The target is ribosome-binding factor A from Elusimicrobiota.

Target sequence: MIDRIKRLEALFLEEISTIISKMISTGSFKGFVTITGVRISKDLRTAQVRYSVFGSVEDRITTQEKLSILRSEIGAMLRHRLHLKRIPSFTFVYDDTPEKASKVETIFSVIEKEKNADK

Starting nanobody, numbered sequentially along the chain: QVQLVESGGGSVQAGGSLRLSCAASGNTSGIVAMGWFRQGPGKEREGVASIWKLIDETYYTDSVKGRFTISQDNAKNTIYLQMNSLKPEDTAMYFCAGVDDSPGDEFDLEYYKYWGRGTQVTVSS

Backbone model:
Amino acid sequence: MIDRIKRLEALFLEEISTIISKMISTGSFKGFVTITGVRISKDLRTAQVRYSVFGSVEDRITTQEKLSILRSEIGAMLRHRLHLKRIPSFTFVYDDTPEKASKVETIFSVIEKEKNADK
Amino acid sequence: QVQLVESGGGSVQAGGSLRLSCAASGNTSGIVAMGWFRQGPGKEREGVASIWKLIDETYYTDSVKGRFTISQDNAKNTIYLQMNSLKPEDTAMYFCAGVDDSPGDEFDLEYYKYWGRGTQVTVSS
């Protein structure tokens, strides 16, 4: 069971990444999106597809909206490409790991600016 | 509603070529795949070719591989079927079809929700 779930997670990661790359290639999707992980529930009913976006906060918001609109189409293509009768109901979840690192640097810059202004 | 309109049918000699078009109109934003089906005299309707619109991925039934090419122009919401090296057994009514969520095989008639009226292709020997 666990090996099967991890294999399915890897297949989902690979195929969803391929689908998005093809959509970018055809102009159907715009943006710099990386699928960073897939987690499938133990009962195989749900999944979370984690992604990151290179760019501004506005790029992130736009990408989130586009993925939400296209979720159903991506699911249909995924089911077809994997020859599966059913797939877990999945959602796209933003991976904020790069932003957390960037926020630490930004906070540090603000602290330095505040010290200088007290002078 | 979605409306599919085929064109480009006609009569041609064996070995000839035809190009079919299918223009989609109406609320087409949810269509994930489109395809061509055909029905010959006294035969059941069968799949010919299909295309997954957002990723430009194509599929063909074995009897047409190498002879037919499906393509699309997304700006015009139109798919095409280029039919080369036509044979008398290709004589059929050709139907354009579309699906907004496909849980199964790309040529299973039950999954296609939208259908055109068809265009006749006749290949004489």

Every structure and change in binding described here is predicted, not measured.

Problem 1. Trp52, in the binder's CDR2 loop, rests against target Ala76, Met77 and His80, while Asp101 in CDR3 forms a salt bridge with target Arg79. What does Trp52Asp + Asp101Asn do?

Solution. It is expected to hurt greatly, and the starting design is kept. No reliable bound structure emerges. Replacing a broad aromatic ring with a small charged group probably removes useful packing, although neutralizing Asp101 may also contribute.

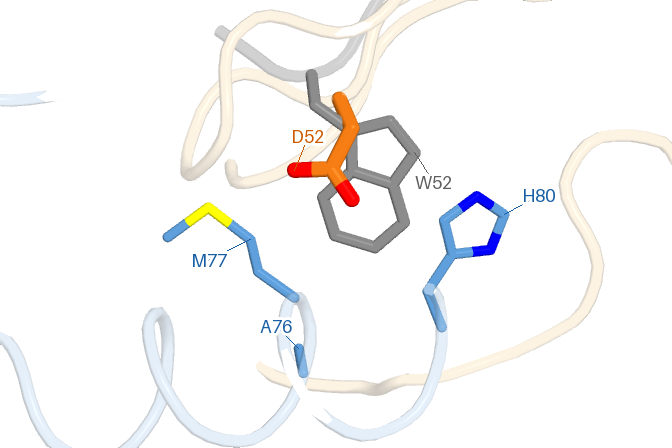
Trp52Asp is overlaid on the earlier pose, with the old side chain gray, the new one orange, and target Ala76, Met77 and His80 blue. Throughout, dashed lines are the polar contacts of just the one model drawn; a bond that most other predictions lack is treated as absent in the text.

Problem 2. Binder Asp56 only grazes target Thr26, and binder Pro103 has no lasting contact. How does Asp56Leu + Pro103Trp fare?

Solution. The variant is predicted to bind much more weakly, and its placement is uncertain. The sparse original contacts do not explain this; either residue might support the shape of its loop.

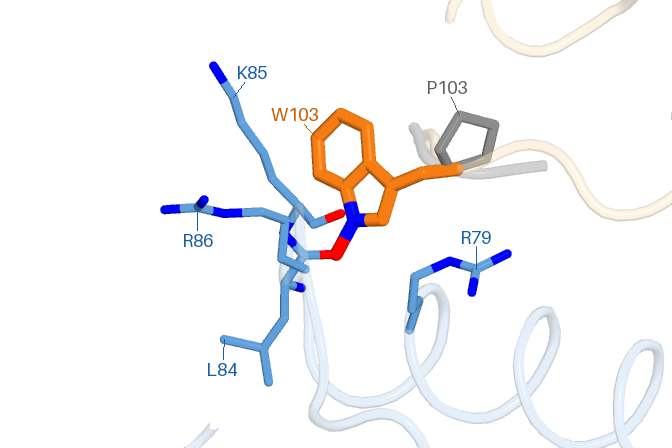
Pro103Trp is shown with target Arg79, Leu84, Lys85 and Arg86.

Problem 3. Binder Leu54 touches target Met23, Ser28, Glu73 and Met77, and its backbone hydrogen-bonds to Thr26 and Ser28. Its neighbor Ile55 meets target Ile19, Lys22 and Met77. What follows from Leu54Val + Ile55Val?

Solution. Much weaker binding is predicted, with no dependable pose. Each valine is one carbon smaller than the residue it replaces, so the pair may underfill the hydrophobic patch around the target's methionines.

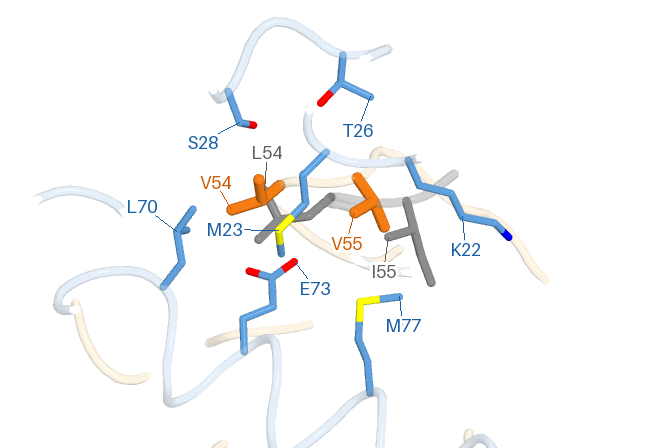
Leu54Val + Ile55Val is shown with target Lys22, Met23, Glu73 and Met77.

Problem 4. Gly30 in the binder's CDR1 brushes target Glu73, while binder Leu54 lies against target Met23 and Met77. What is the effect of Gly30His + Leu54Gln?

Solution. The pair is expected to hurt badly, leaving no trustworthy contacts to inspect. A polar amide plausibly suits the methionines less well than leucine, but histidine could also disturb CDR1.

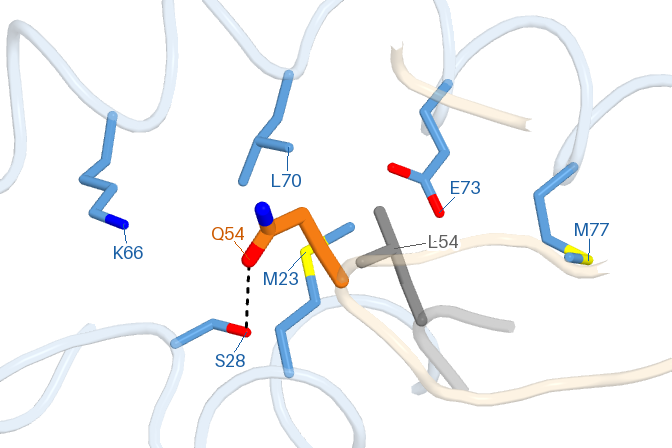
Leu54Gln appears with target Met23, Ser28, Glu73 and Met77.

Problem 5. Binder Ser102 makes only glancing contact with Ala76 and Arg79 on a target helix. How does Ser102Tyr change binding?

Solution. This design is predicted to bind more weakly and cannot be placed with confidence. Tyrosine's long, rigid side chain may fit poorly beside the helix.

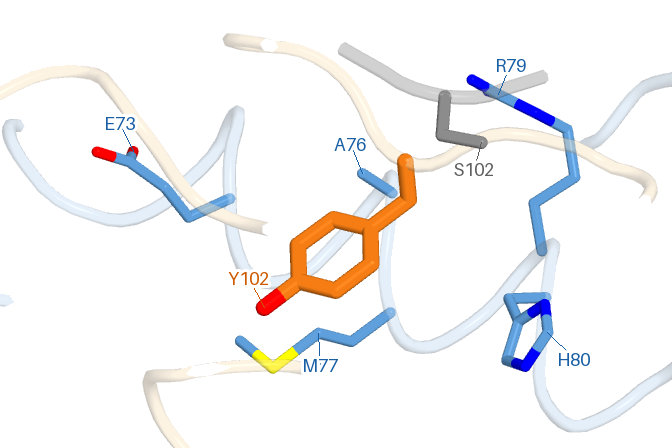
Ser102Tyr is overlaid on the earlier pose beside target Glu73, Ala76, Met77, Arg79 and His80.

Problem 6. Binder Tyr59 leans on target His80 and hydrogen-bonds to it, while binder Ser102 skims target Ala76 and Arg79. What happens with Tyr59Leu + Ser102Tyr?

Solution. It is expected to hurt greatly, again without a reliable pose, so the starting sequence remains the best design so far. The loss exceeds that of Ser102Tyr alone, suggesting that Tyr59's ring or hydroxyl is useful against target His80.

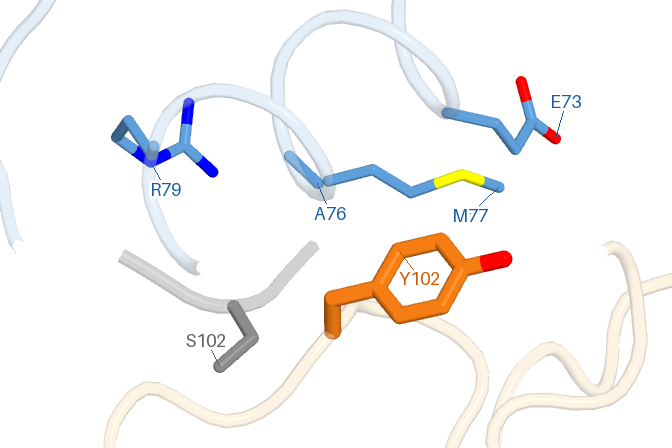
Ser102Tyr is shown with target Glu73, Ala76, Met77 and Arg79.

Problem 7. Binder Ser102 still sits at the fringe of target Ala76 and Arg79. What does Ser102Ile do?

Solution. The variant is predicted to bind more tightly and becomes the best design so far. Ile102 settles against target Ala76 and Met77, where a branched hydrocarbon seems to fit better than serine or tyrosine. The gain comes despite lost contacts: binder Trp52 leaves target Ala76, Tyr59 loses its hydrogen bond to target His80, and Asp101 loses its salt bridge to target Arg79.

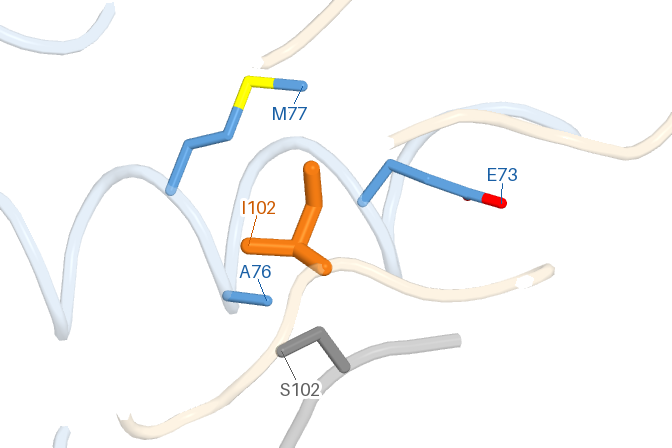
Ser102Ile is shown with target Glu73, Ala76 and Met77, the old binder overlaid on the new pose.

Problem 8. Binder Ile55 now touches target Lys22, Met23 and Met77, and binder Glu106 hydrogen-bonds to target His80. How does Ile55Val + Glu106Tyr compare?

Solution. Weaker binding is predicted, and the pair is dropped. Val55 keeps the same partners, while Tyr106 rests against target His80 without the hydrogen bond. Binder Glu57 gains packing with target Lys22, but Ile102 loses target Met77. The missing bond or looser hydrophobic packing could be responsible.

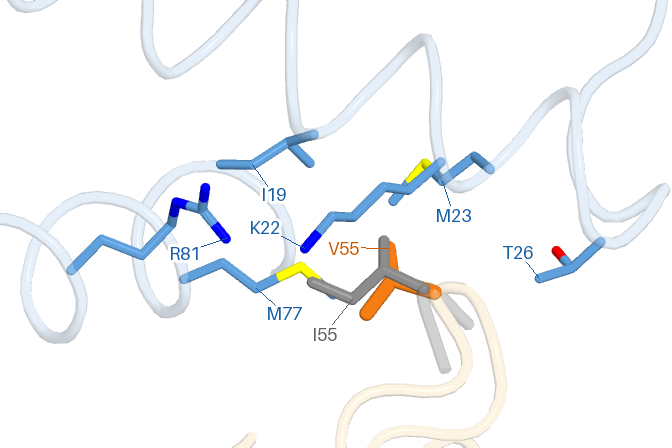
Ile55Val appears with target Ile19, Lys22, Met23 and Met77.

Problem 9. Binder Gly104 scarcely reaches target His80. What comes of Gly104Ser?

Solution. Predicted binding is essentially unchanged, so glycine stays. Serine makes the same marginal contact and is probably too short to find another partner.

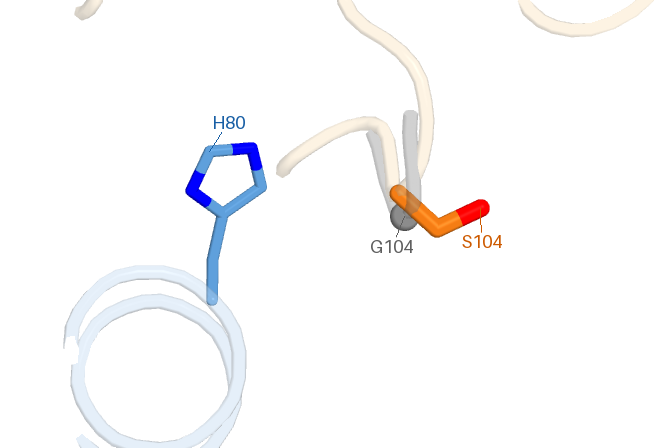
Gly104Ser is shown beside target His80.

Problem 10. Binder Trp52 lies against target Met77 and His80, and binder Glu106 hydrogen-bonds to that same histidine. What does Trp52His + Glu106Leu do?

Solution. The mutations are expected to hurt severely, and no convincing pose is found. Histidine offers less packing surface than tryptophan, and leucine's side chain cannot hydrogen-bond, so either change might loosen the hold on target His80.

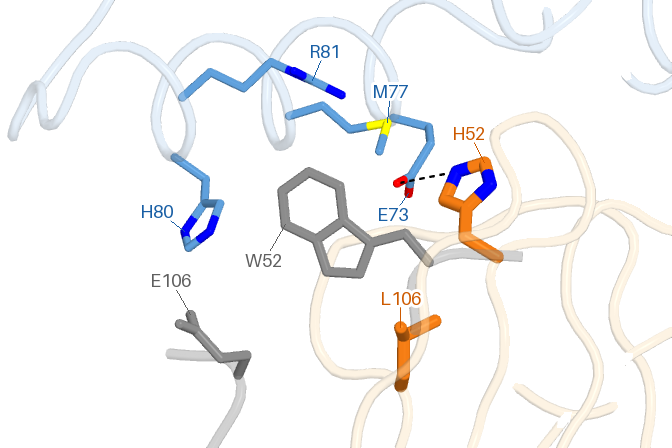
Trp52His + Glu106Leu is shown with target Glu73, Met77, His80 and Arg81.

Problem 11. Binder Ile55 contacts target Lys22, Met23 and Met77, while binder Tyr59 rests on target His80. How does Ile55Phe + Tyr59Phe fare?

Solution. It is predicted to bind far more weakly, with its placement unresolved. A ring at position 55 may crowd the space that isoleucine fills, though this round cannot separate that from the loss of Tyr59's hydroxyl.

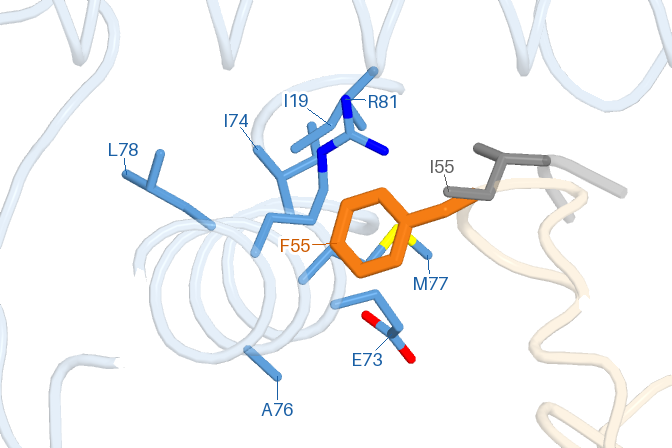
Ile55Phe is overlaid on the earlier pose among target residues including Ile19, Met77 and Arg81.

Problem 12. Binder Asp101 now lies near target Glu73, another negative charge, and binder Gly104 just brushes target His80. What is the effect of Asp101Thr + Gly104Glu?

Solution. The pair is expected to help, and both mutations are carried forward. Neutral Thr101 only grazes target Glu73, while Glu104 forms a salt bridge with target Arg79 and a backbone hydrogen bond to His80. Moving the negative charge along CDR3 plausibly trades repulsion for attraction, but each mutation's share is unknown.

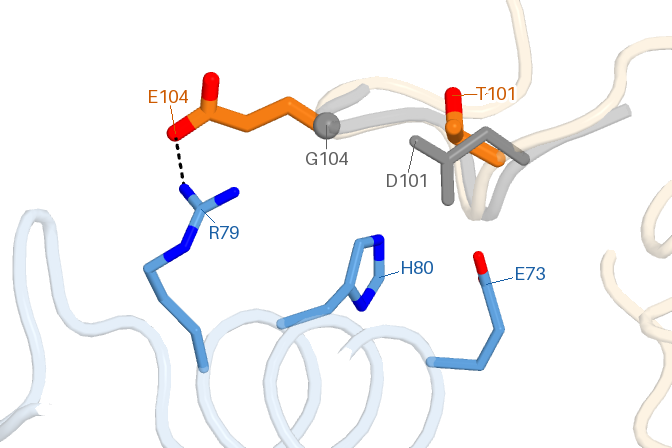
Asp101Thr + Gly104Glu is shown with target Glu73, Arg79 and His80.

Problem 13. Binder Lys53 lightly touches target Thr26 and Ser28, and binder Glu106 hydrogen-bonds to target His80. What follows from Lys53Arg + Glu106Gln?

Solution. Tighter binding is predicted, making this the best design so far. Arg53 remains peripheral, Gln106 keeps the hydrogen bond, and binder Val32 loses its contact with target Glu73. These contacts do not explain the gain, although they suggest that the bond to target His80 needs no negative charge.

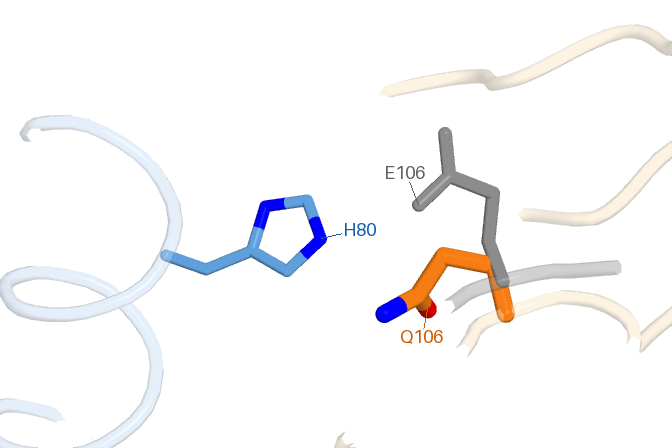
Glu106Gln appears beside target His80.

Problem 14. Binder Leu54 sits against target Met23, Glu73 and Met77, with backbone hydrogen bonds to Thr26 and Ser28. Binder Ile102 touches target Ala76 and Met77, and its backbone now bonds to Glu73. What does Leu54Tyr + Ile102Phe do?

Solution. It is expected to hurt greatly and is set aside. Tyr54 adds packing with target Ser28 and Leu70, Phe102 adds packing with target Glu73, and binder Tyr59 regains its hydrogen bond to target His80. However, the backbone bonds to target Ser28 and Glu73 disappear. The larger rings may touch more surface while pushing their loops out of position.

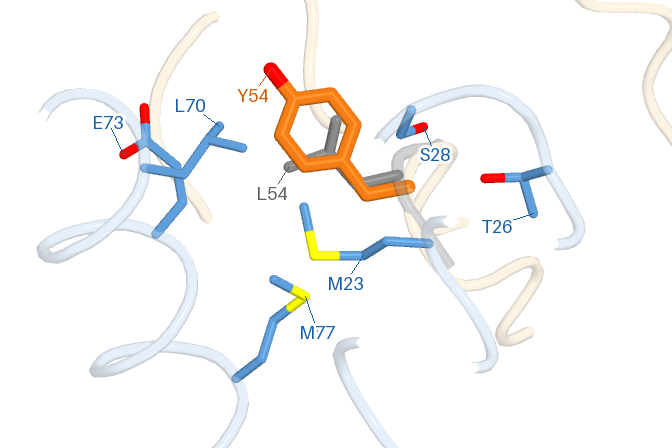
Leu54Tyr is shown with target Met23, Thr26, Ser28, Leu70, Glu73 and Met77.

Problem 15. Binder Ile55 currently meets target Ile19, Lys22, Met23 and Met77, while binder Glu57 forms salt bridges with target Lys22 and Arg81. How does Ile55Val + Glu57Tyr compare?

Solution. The variant is predicted to bind much more weakly and is not kept. Val55 no longer reaches target Ile19. Tyr57 lies against target Lys22 and Arg81 but cannot form salt bridges. Lost charge pairing is a likely cost, possibly compounded by valine's shorter reach.

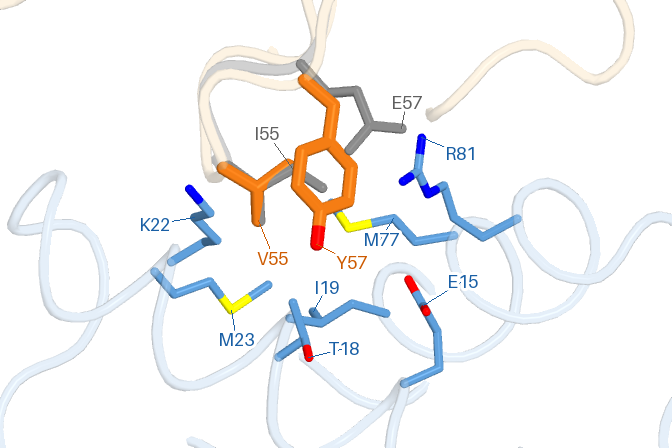
Ile55Val + Glu57Tyr appears with target Ile19, Lys22, Met23, Met77 and Arg81.

Problem 16. Binder Ile102 covers target Ala76 and Met77 and bonds through its backbone to Glu73. With its neighbors changed, what does the reversion Ile102Ser do?

Solution. It is expected to hurt greatly, so isoleucine stays. Ser102 keeps the backbone bond and adds another hydrogen bond to target Glu73, but the hydrophobic packing disappears, as does binder Gln106's bond to target His80. This single mutation suggests that well-fitted nonpolar contact matters more here than an extra polar bond.

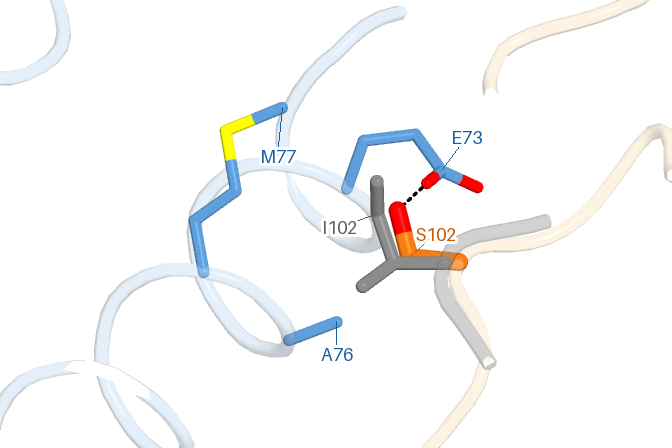
Ile102Ser is shown with target Glu73, Ala76 and Met77.

The best design overall comes from round 13. It carries Lys53Arg + Asp101Thr + Ser102Ile + Gly104Glu + Glu106Gln and is predicted to bind much more tightly than the starting nanobody, with a confidently modelled interface.

Final sequence: QVQLVESGGGSVQAGGSLRLSCAASGNTSGIVAMGWFRQGPGKEREGVASIWRLIDETYYTDSVKGRFTISQDNAKNTIYLQMNSLKPEDTAMYFCAGVDTIPEDQFDLEYYKYWGRGTQVTVSS

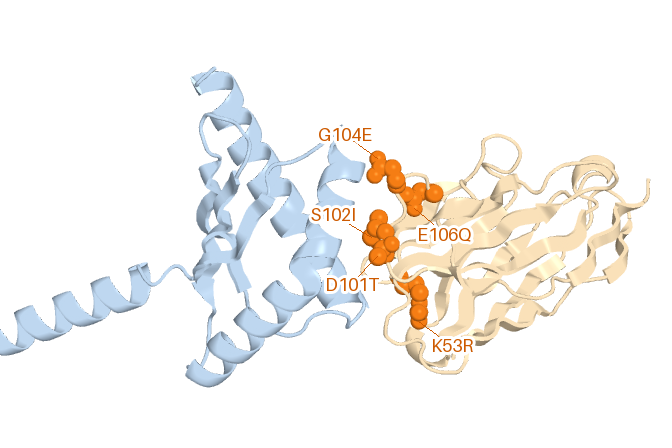
The final complex shows the target in pale blue and the binder in pale orange, with side chains that differ from the start as orange spheres.

For this target, the predictions favor a closely fitted hydrophobic cluster around its Met77. The binder supplies a broad aromatic ring at Trp52 and branched aliphatic side chains at Leu54, Ile55 and Ile102. The evidence is clearest at position 102, which is changed alone; the others are changed only in pairs.

Around that cluster, the predictions favor matched polar partners: binder Glu57 with target Lys22 and Arg81, binder Glu104 with target Arg79, and a neutral residue at binder position 101 near target Glu73. Target His80 is met by the binder's Trp52 and Tyr59 rings and a hydrogen bond from Gln106. The predictions argue against shrinking the cluster's side chains or making them polar, placing aromatic rings at 54, 55 or 102, and giving up salt bridges or backbone hydrogen bonds for more surface contact.